Nanobody substitutions against a bacterial PilZ domain-containing protein

An aspartate stands out on one strand of this bacterial PilZ domain-containing protein, in a site where acidic side chains mingle with nonpolar and aromatic ones. The structures and binding outcomes described here were all predicted by computation, and none was measured at the bench.

Target sequence: MNEALPDLIARFRIRKSLFRKELVEAFLYELDAYGCVIKTDKVFEPGDTIVMDVVMDMPFDQIRAEGVSGLVTERRKHCSNFFYSIDFVEPDTGNRSPLAEKLRRIREVLSKKQSLKSRRSSGPVSGFRQMA

Starting nanobody: QGQLVESGGGLVQPGGSLRLSCADAGDTFSKYTMAWYRQAPGKERELVARINPLGLTRYADFVKGRFTISRDNAKSTLYLQMNSLKPEDTAMYYCARVFGYSGSFVYWGQGTRVTVSA

In silico complex, binder last:
Amino acid sequence: MNEALPDLIARFRIRKSLFRKELVEAFLYELDAYGCVIKTDKVFEPGDTIVMDVVMDMPFDQIRAEGVSGLVTERRKHCSNFFYSIDFVEPDTGNRSPLAEKLRRIREVLSKKQSLKSRRSSGPVSGFRQMA
Amino acid sequence: QGQLVESGGGLVQPGGSLRLSCADAGDTFSKYTMAWYRQAPGKERELVARINPLGLTRYADFVKGRFTISRDNAKSTLYLQMNSLKPEDTAMYYCARVFGYSGSFVYWGQGTRVTVSA
Repeated sequence: MNEALPDLIARFRIRKSLFRKELVEAFLYELDAYGCVIKTDKVFEPGDTIVMDVVMDMPFDQIRAEGVSGLVTERRKHCSNFFYSIDFVEPDTGNRSPLAEKLRRIREVLSKKQSLKSRRSSGPVSGFRQMA
Repeated sequence: QGQLVESGGGLVQPGGSLRLSCADAGDTFSKYTMAWYRQAPGKERELVARINPLGLTRYADFVKGRFTISRDNAKSTLYLQMNSLKPEDTAMYYCARVFGYSGSFVYWGQGTRVTVSA
């Protein structure tokens, strides 16, 4: 039951050849202060480090958290893609860095979007789904 | 993937200690993020602690250093050492396999009851 988070992508580069890198975009499926979940067909192994830009589109603006370092912790195959859980190397535990502030703003906007969606739809309560 | 079986719950006085265990019958334990959740009567189930496959841990704020989560991949066993127990820690404690951060993909154990009372 994972839906991509609204208006939110991860951008990262992977090595395509000795002198070239490919820019990859992946939807985020989860985001909290400690990490995220992305979906991509690119292959990573647990223990790999990824540096990504987390970008949220807004009607007249973007919020860009650039250069977010993460540690790939788990991989789960899903059809022709993989879901990856990624722990942030520097989680937002009260850090006042500009990067942490941008991620905090993204989470605040996301929380408002989720609240509005919940009020207009009778989507499942997260805690009760955990019992299934 | 195999069943999760918790043990180690019981009745304990305030300030006491308990060690919870969770055995995973499957052979892929080392690949999962494992967690302890708890549910007190009339309340929602809440995260207590989690430990990812690389050993990185996260604790709920209410733990305040009193509990320690650990794993033994060779024995496919998850542990929760609970010290300085308080009456508000009284709950059913559940072992879980978790993917991600939202709690959307959780496989639950049967639970073990912890009661903290004078």

Residues were numbered sequentially along each chain, not by an antibody scheme. In the starting model, that aspartate, target D87, formed hydrogen bonds with binder N52 in CDR2 and Y101 in CDR3. Binder T33 in CDR1 was hydrogen-bonded to target E74, while framework residues R45 and W108 rested against target M131. Each step was made on, and compared with, the working design, meaning the best variant up to that point.

1. F99W enlarged a CDR3 phenylalanine that lay against target V37, E74, R76, F83, Y84 and S85. The variant came out behind in the prediction and was dropped. The model could not place it reliably, so its contacts were unknown. The larger ring may have been hard to accommodate in this particular sequence context.

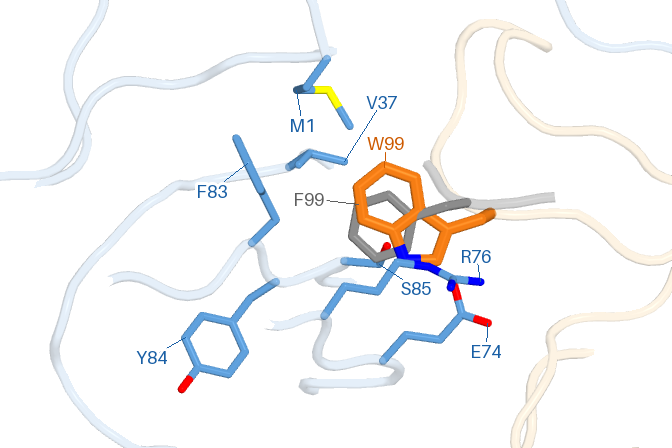
F99W near target V37, E74, R76 and F83, with the old side chain in gray, the new one in orange and target residues in blue. Only one of the repeated predictions is pictured each time, with dashes for its possible hydrogen bonds; only those that persist from model to model count as bonds in the text.

2. S102T added a methyl group to a CDR3 serine that touched target E30 and hydrogen-bonded to it through both backbone and side chain. Predicted binding was essentially unchanged, and serine stayed. Threonine made the same contacts, probably because it too offers a hydroxyl on a small side chain.

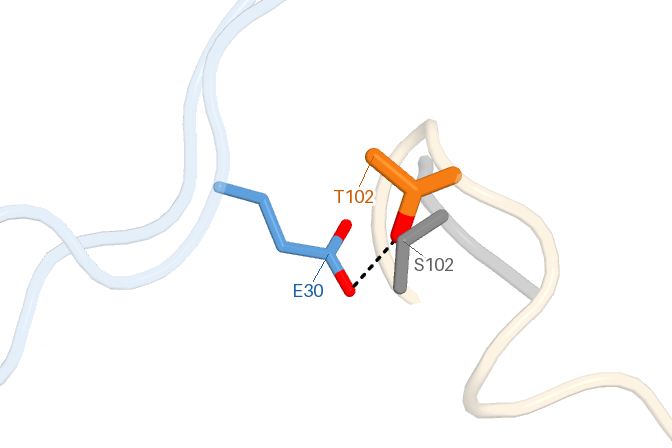
S102T beside target E30.

3. L56N + S102Y changed a CDR2 leucine that grazed target L71 and D87, along with the serine bonded to target E30. The pair was strongly disfavored by the calculation, and neither substitution was kept. No dependable complex emerged. Tyrosine may have crowded the space beside E30, or a polar amide may have suited binder position 56 poorly, but the effects could not be separated.

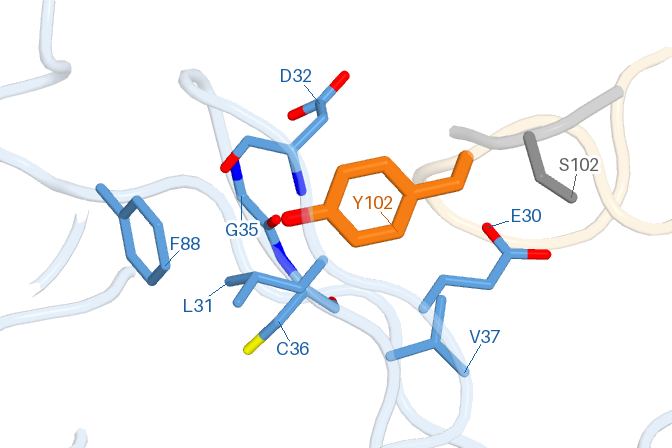
S102Y laid onto the earlier design's pose, near target E30, L31, D32 and V37.

4. R58L replaced a CDR2 arginine that formed a salt bridge with target D32 and leaned on target Y34. This was predicted to diminish binding, so arginine remained. The variant's position on the target was uncertain. Leucine is shorter, uncharged and unable to hydrogen-bond through its side chain, all plausible drawbacks at this acidic edge of the site.

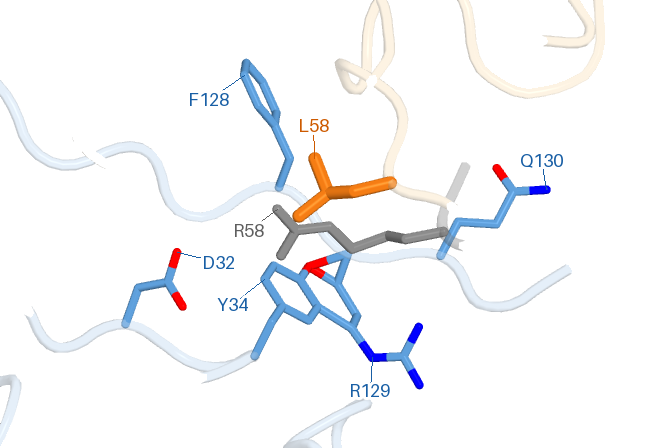
R58L with target D32, Y34, F128 and R129.

5. G103N put a side chain on a CDR3 glycine that only brushed target Q130. The calculation had no real preference between the two, and the working design stood. Asparagine made equally faint contact with target F128 and R129, suggesting that there was room here but little for an amide to grip.

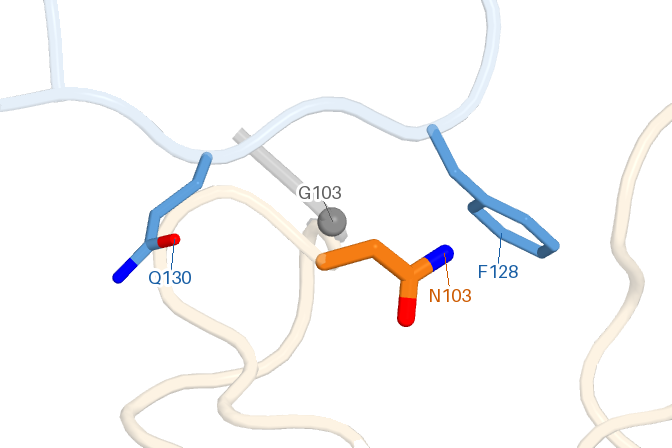
G103N near target F128 and Q130.

6. Y101A removed a CDR3 ring that lay across target D32, Y34, G35, C36 and V37. The tyrosine also hydrogen-bonded to target D87, to the main chain of I86 and D87, and through its own backbone to E30. By the model, the alanine variant was less likely to bind, and it was set aside. It had no trustworthy placement. A methyl group presumably could not cover the surface that the ring had occupied.

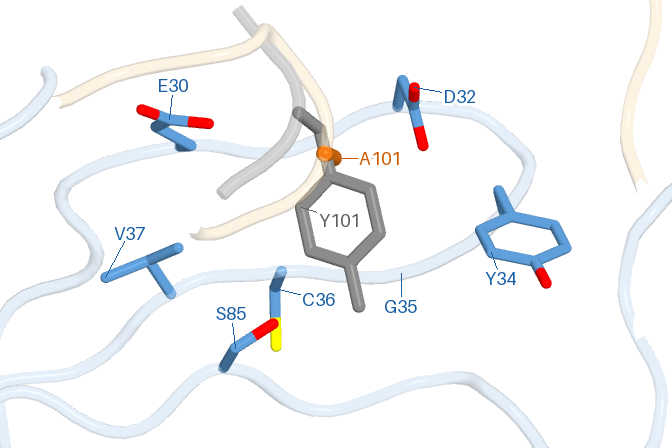
Y101A among target E30, D32, Y34, G35, C36 and V37.

7. N52R + R58M altered CDR2, where the asparagine touched target T73 and hydrogen-bonded to D87, and the arginine engaged target D32 and Y34. The variant was predicted to bind much more weakly and was discarded. Its contacts could not be read with confidence. Arginine may have been too long for position 52 despite the nearby acids, and methionine lacked the polar tip of R58, though neither could be blamed alone.

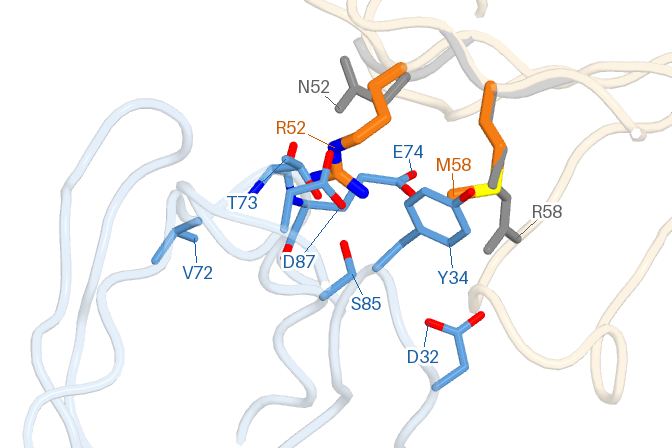
N52R + R58M laid onto the earlier design's pose, with target D32, Y34, T73 and D87.

8. Y32H exchanged a CDR1 tyrosine that lightly touched target E74 and R76. The substitution was predicted to boost binding, and H32 entered the working design. Histidine merely skimmed target E74, so the contacts did not explain the gain. A smaller polar ring may have sat more comfortably at the rim of the interface.

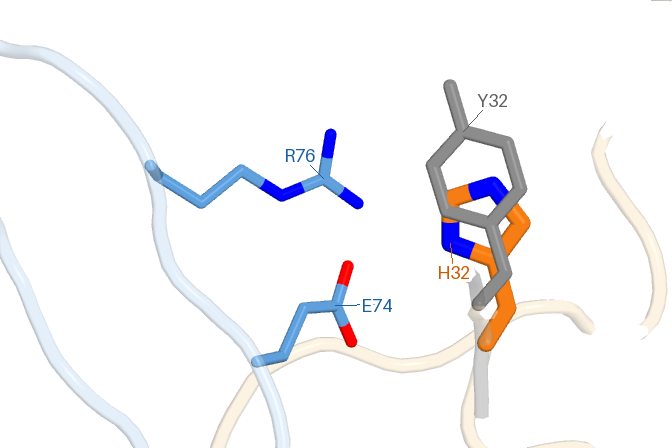
Y32H beside target E74 and R76.

9. R58N shortened the CDR2 arginine that paired with target D32 and lay against Y34. The calculation disfavored it, and R58 was retained. The binder shifted on the target, with asparagine still touching Y34 but the salt bridge gone. Together with step 4, this suggested that polarity alone was insufficient and that arginine's reach or charge mattered.

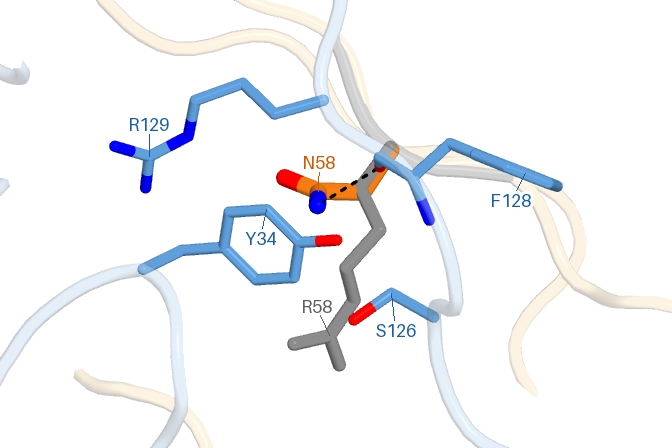
R58N with the old binder laid onto the new pose, near target Y34, S126, F128 and R129.

10. F99W + Y101W changed two CDR3 aromatics. In the working design, F99 touched target M1, E74, R76, F83, Y84 and S85, while Y101 covered target D32, G35, C36 and V37 and hydrogen-bonded to E30, I86 and D87. The pair came out ahead in the prediction, and both were carried forward. W99 kept the phenylalanine's partners except M1. W101 kept the bonds to E30 and the I86 backbone, exchanged V37 for Y34, and pressed against D87 instead of hydrogen-bonding to it. Elsewhere, binder L56 settled against target D87, and binder R58 gained a hydrogen bond to the backbone of target F88. Since F99W alone had lost ground in step 1, its effect may have depended on W101 or H32, or W101 may have outweighed its cost. Y101W was never tried alone, so the credit stayed with the pair.

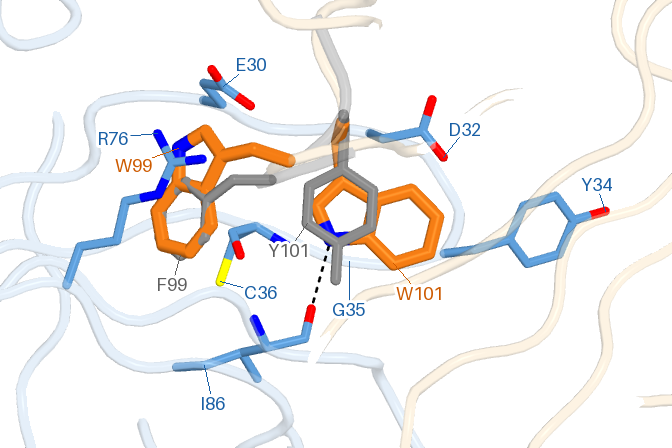
F99W + Y101W with target E30, D32, Y34, R76 and I86.

11. N52S trimmed the CDR2 asparagine that sat against target T73 and hydrogen-bonded to D87. The model rated the variant far less likely to bind, and N52 stayed. No convincing arrangement of the complex was found. Serine was probably too short to serve both partners, which pointed to a need for the proper length as well as polarity.

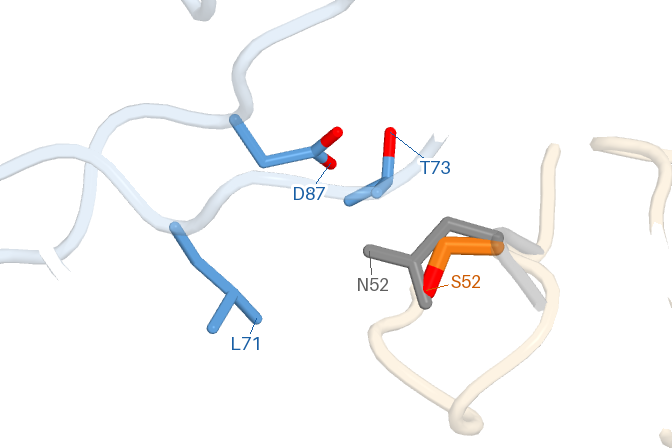
N52S laid onto the earlier design's pose, near target L71, T73 and D87.

12. V98F enlarged a CDR3 valine that had only glancing contact with target E74. It fell far behind in the prediction and was not adopted. The binder could not be positioned with any certainty, and so slight an original contact did not account for the loss. The ring may have crowded the binder's own residues at the base of CDR3 and disturbed the loop.

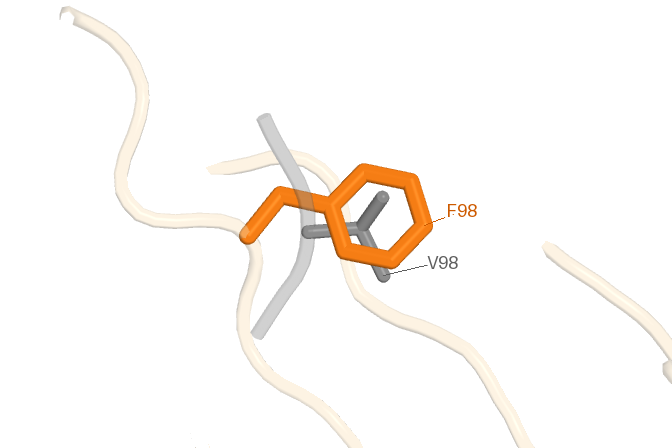
V98F laid onto the earlier design's pose, with no target residue close enough to be drawn.

13. L54N placed an amide where a CDR2 leucine rested on target L71. Much weaker binding was predicted, leaving the working design unchanged. The model gave no reliable view of the new contacts. A small polar side chain was likely a poor cover for the nonpolar surface of L71.

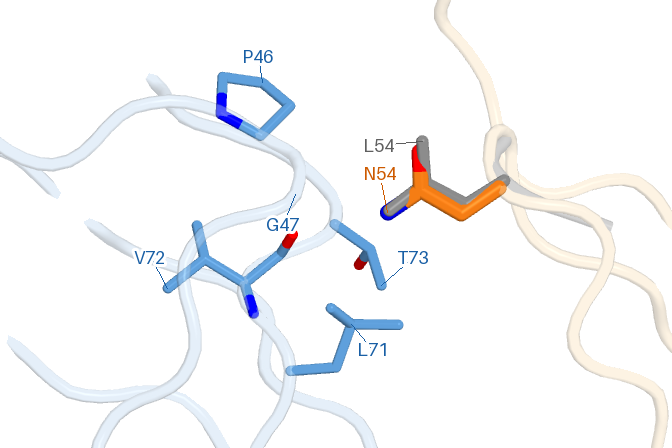
L54N laid onto the earlier design's pose, with target P46, G47, L71 and T73.

14. W101M replaced the CDR3 tryptophan that spread over target D32, Y34, G35, C36 and D87 and hydrogen-bonded to E30 and the I86 backbone. The substitution was predicted to diminish binding sharply, and tryptophan was kept. The modelled complex was too uncertain to interpret. Methionine is nonpolar but has neither a flat face nor a side-chain hydrogen-bond donor, features that tyrosine and tryptophan share and that this position appeared to need.

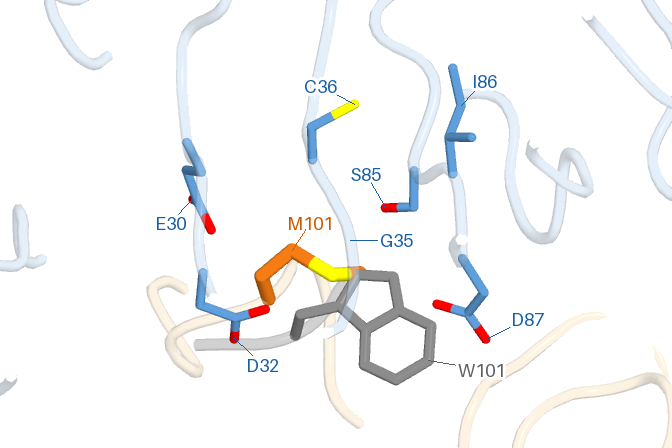
W101M among target E30, D32, G35, C36, I86 and D87.

15. H32Y put tyrosine back in CDR1, where histidine just reached target E74. The calculation heavily disfavored the reversal, so H32 remained. This variant had no well-defined placement, and again the contacts offered no explanation. The result agreed in direction with step 8, and its greater size hinted that histidine mattered more once CDR3 carried both tryptophans.

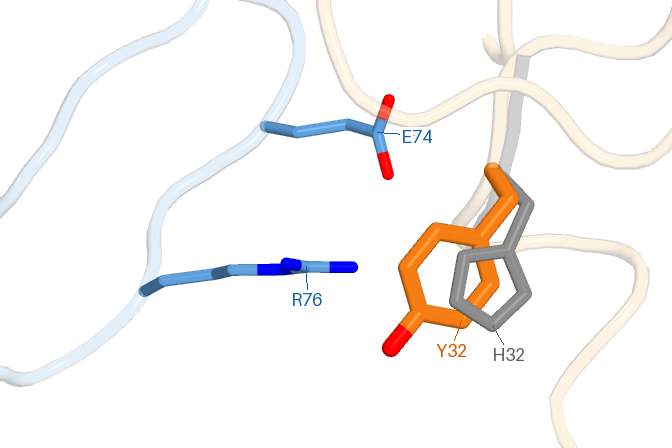
H32Y laid onto the earlier design's pose, beside target E74 and R76.

16. L56Q swapped the CDR2 leucine that now lay against target D87. The variant was much less likely to bind, by the model, and was left behind. Where glutamine would sit was unresolved. Although its neighbour on the target was acidic, leucine may have helped by shielding the nearby hydrogen bonds from water. Step 3, which also put an amide here, was consistent with that reading.

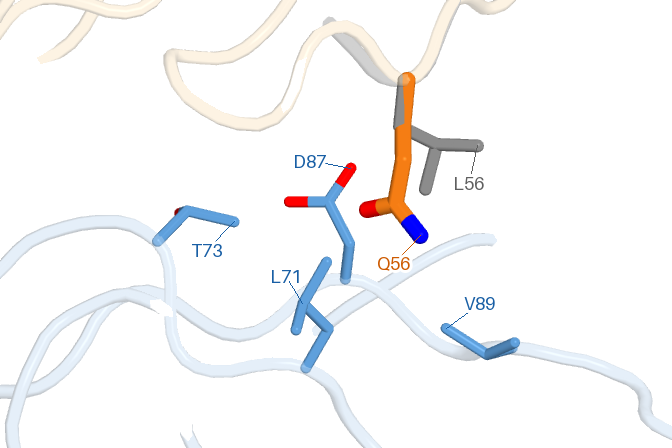
L56Q laid onto the earlier design's pose, near target L71, T73, D87 and V89.

17. L54Y introduced an aromatic ring where the CDR2 leucine rested on target L71. This variant was predicted to bind more tightly and became the working design. Tyrosine retained L71, extended onto target G47 and T73, and hydrogen-bonded to the backbone of target P46 and G47. Binder T33 lost its side-chain hydrogen bond to target E74, and binder P53 lost contact with the same residue. The trade probably paid because tyrosine, unlike asparagine, preserved the nonpolar cover while carrying a polar tip farther out.

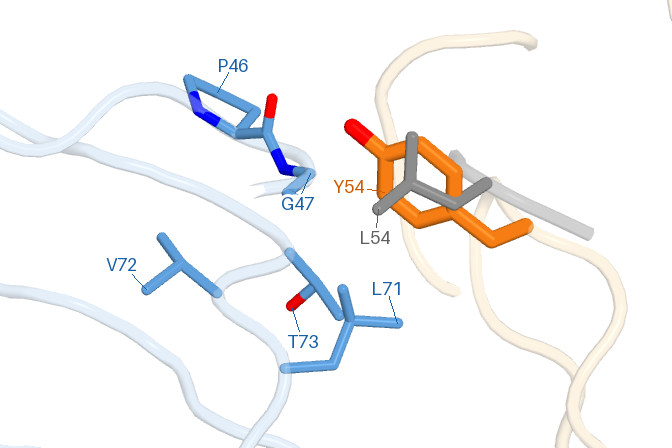
L54Y with target P46, G47, L71 and T73.

The best design of the series carried Y32H + L54Y + F99W + Y101W. It came out far ahead of the start in the prediction, and its interface was modelled with confidence.

Final nanobody: QGQLVESGGGLVQPGGSLRLSCADAGDTFSKHTMAWYRQAPGKERELVARINPYGLTRYADFVKGRFTISRDNAKSTLYLQMNSLKPEDTAMYYCARVWGWSGSFVYWGQGTRVTVSA

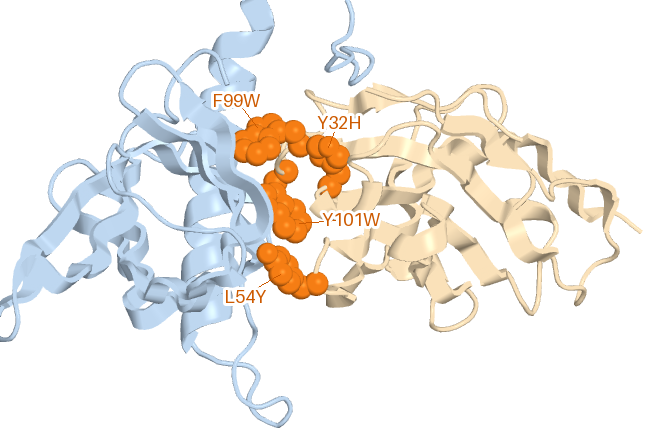
The whole final complex, with the target in pale blue, the binder in pale orange and the side chains that differ from the start as orange spheres.

For this target, the predictions favored broad aromatic side chains laid across its strands and anchored by hydrogen bonds, often to the main chain. In CDR3, position 101 called for a ring with a hydrogen-bond donor, covering target G35 and C36 and reaching the I86 backbone. Position 99 supplied a ring against target E74, R76 and F83 to S85, with tryptophan favored only in the company of W101 and H32. A small hydroxyl residue, serine or threonine, suited position 102 beside target E30. In the final model, binder F105 also touched target M1, R129 and M131, and the backbones of binder V106 and T33 bonded to target R129 and E74 respectively, although these positions were never varied.

In CDR2, the calculation preferred asparagine at 52 facing target T73 and D87, tyrosine at 54 bridging target L71 and the P46–G47 backbone, and leucine at 56. Arginine was preferred at 58, where its final partners were target Y34 and the F88 backbone, so its value probably went beyond the initial salt bridge. In CDR1, histidine was favored over tyrosine at 32 despite scant contact.

The predictions argued against amides at binder positions 54 and 56, shorter side chains at 52 and 58, loss of the ring at 101, and a bulky ring at 98. They also cautioned against assuming that a residue with little target contact was free to change: position 103 tolerated its substitution, whereas positions 32 and 98 strongly influenced predicted binding.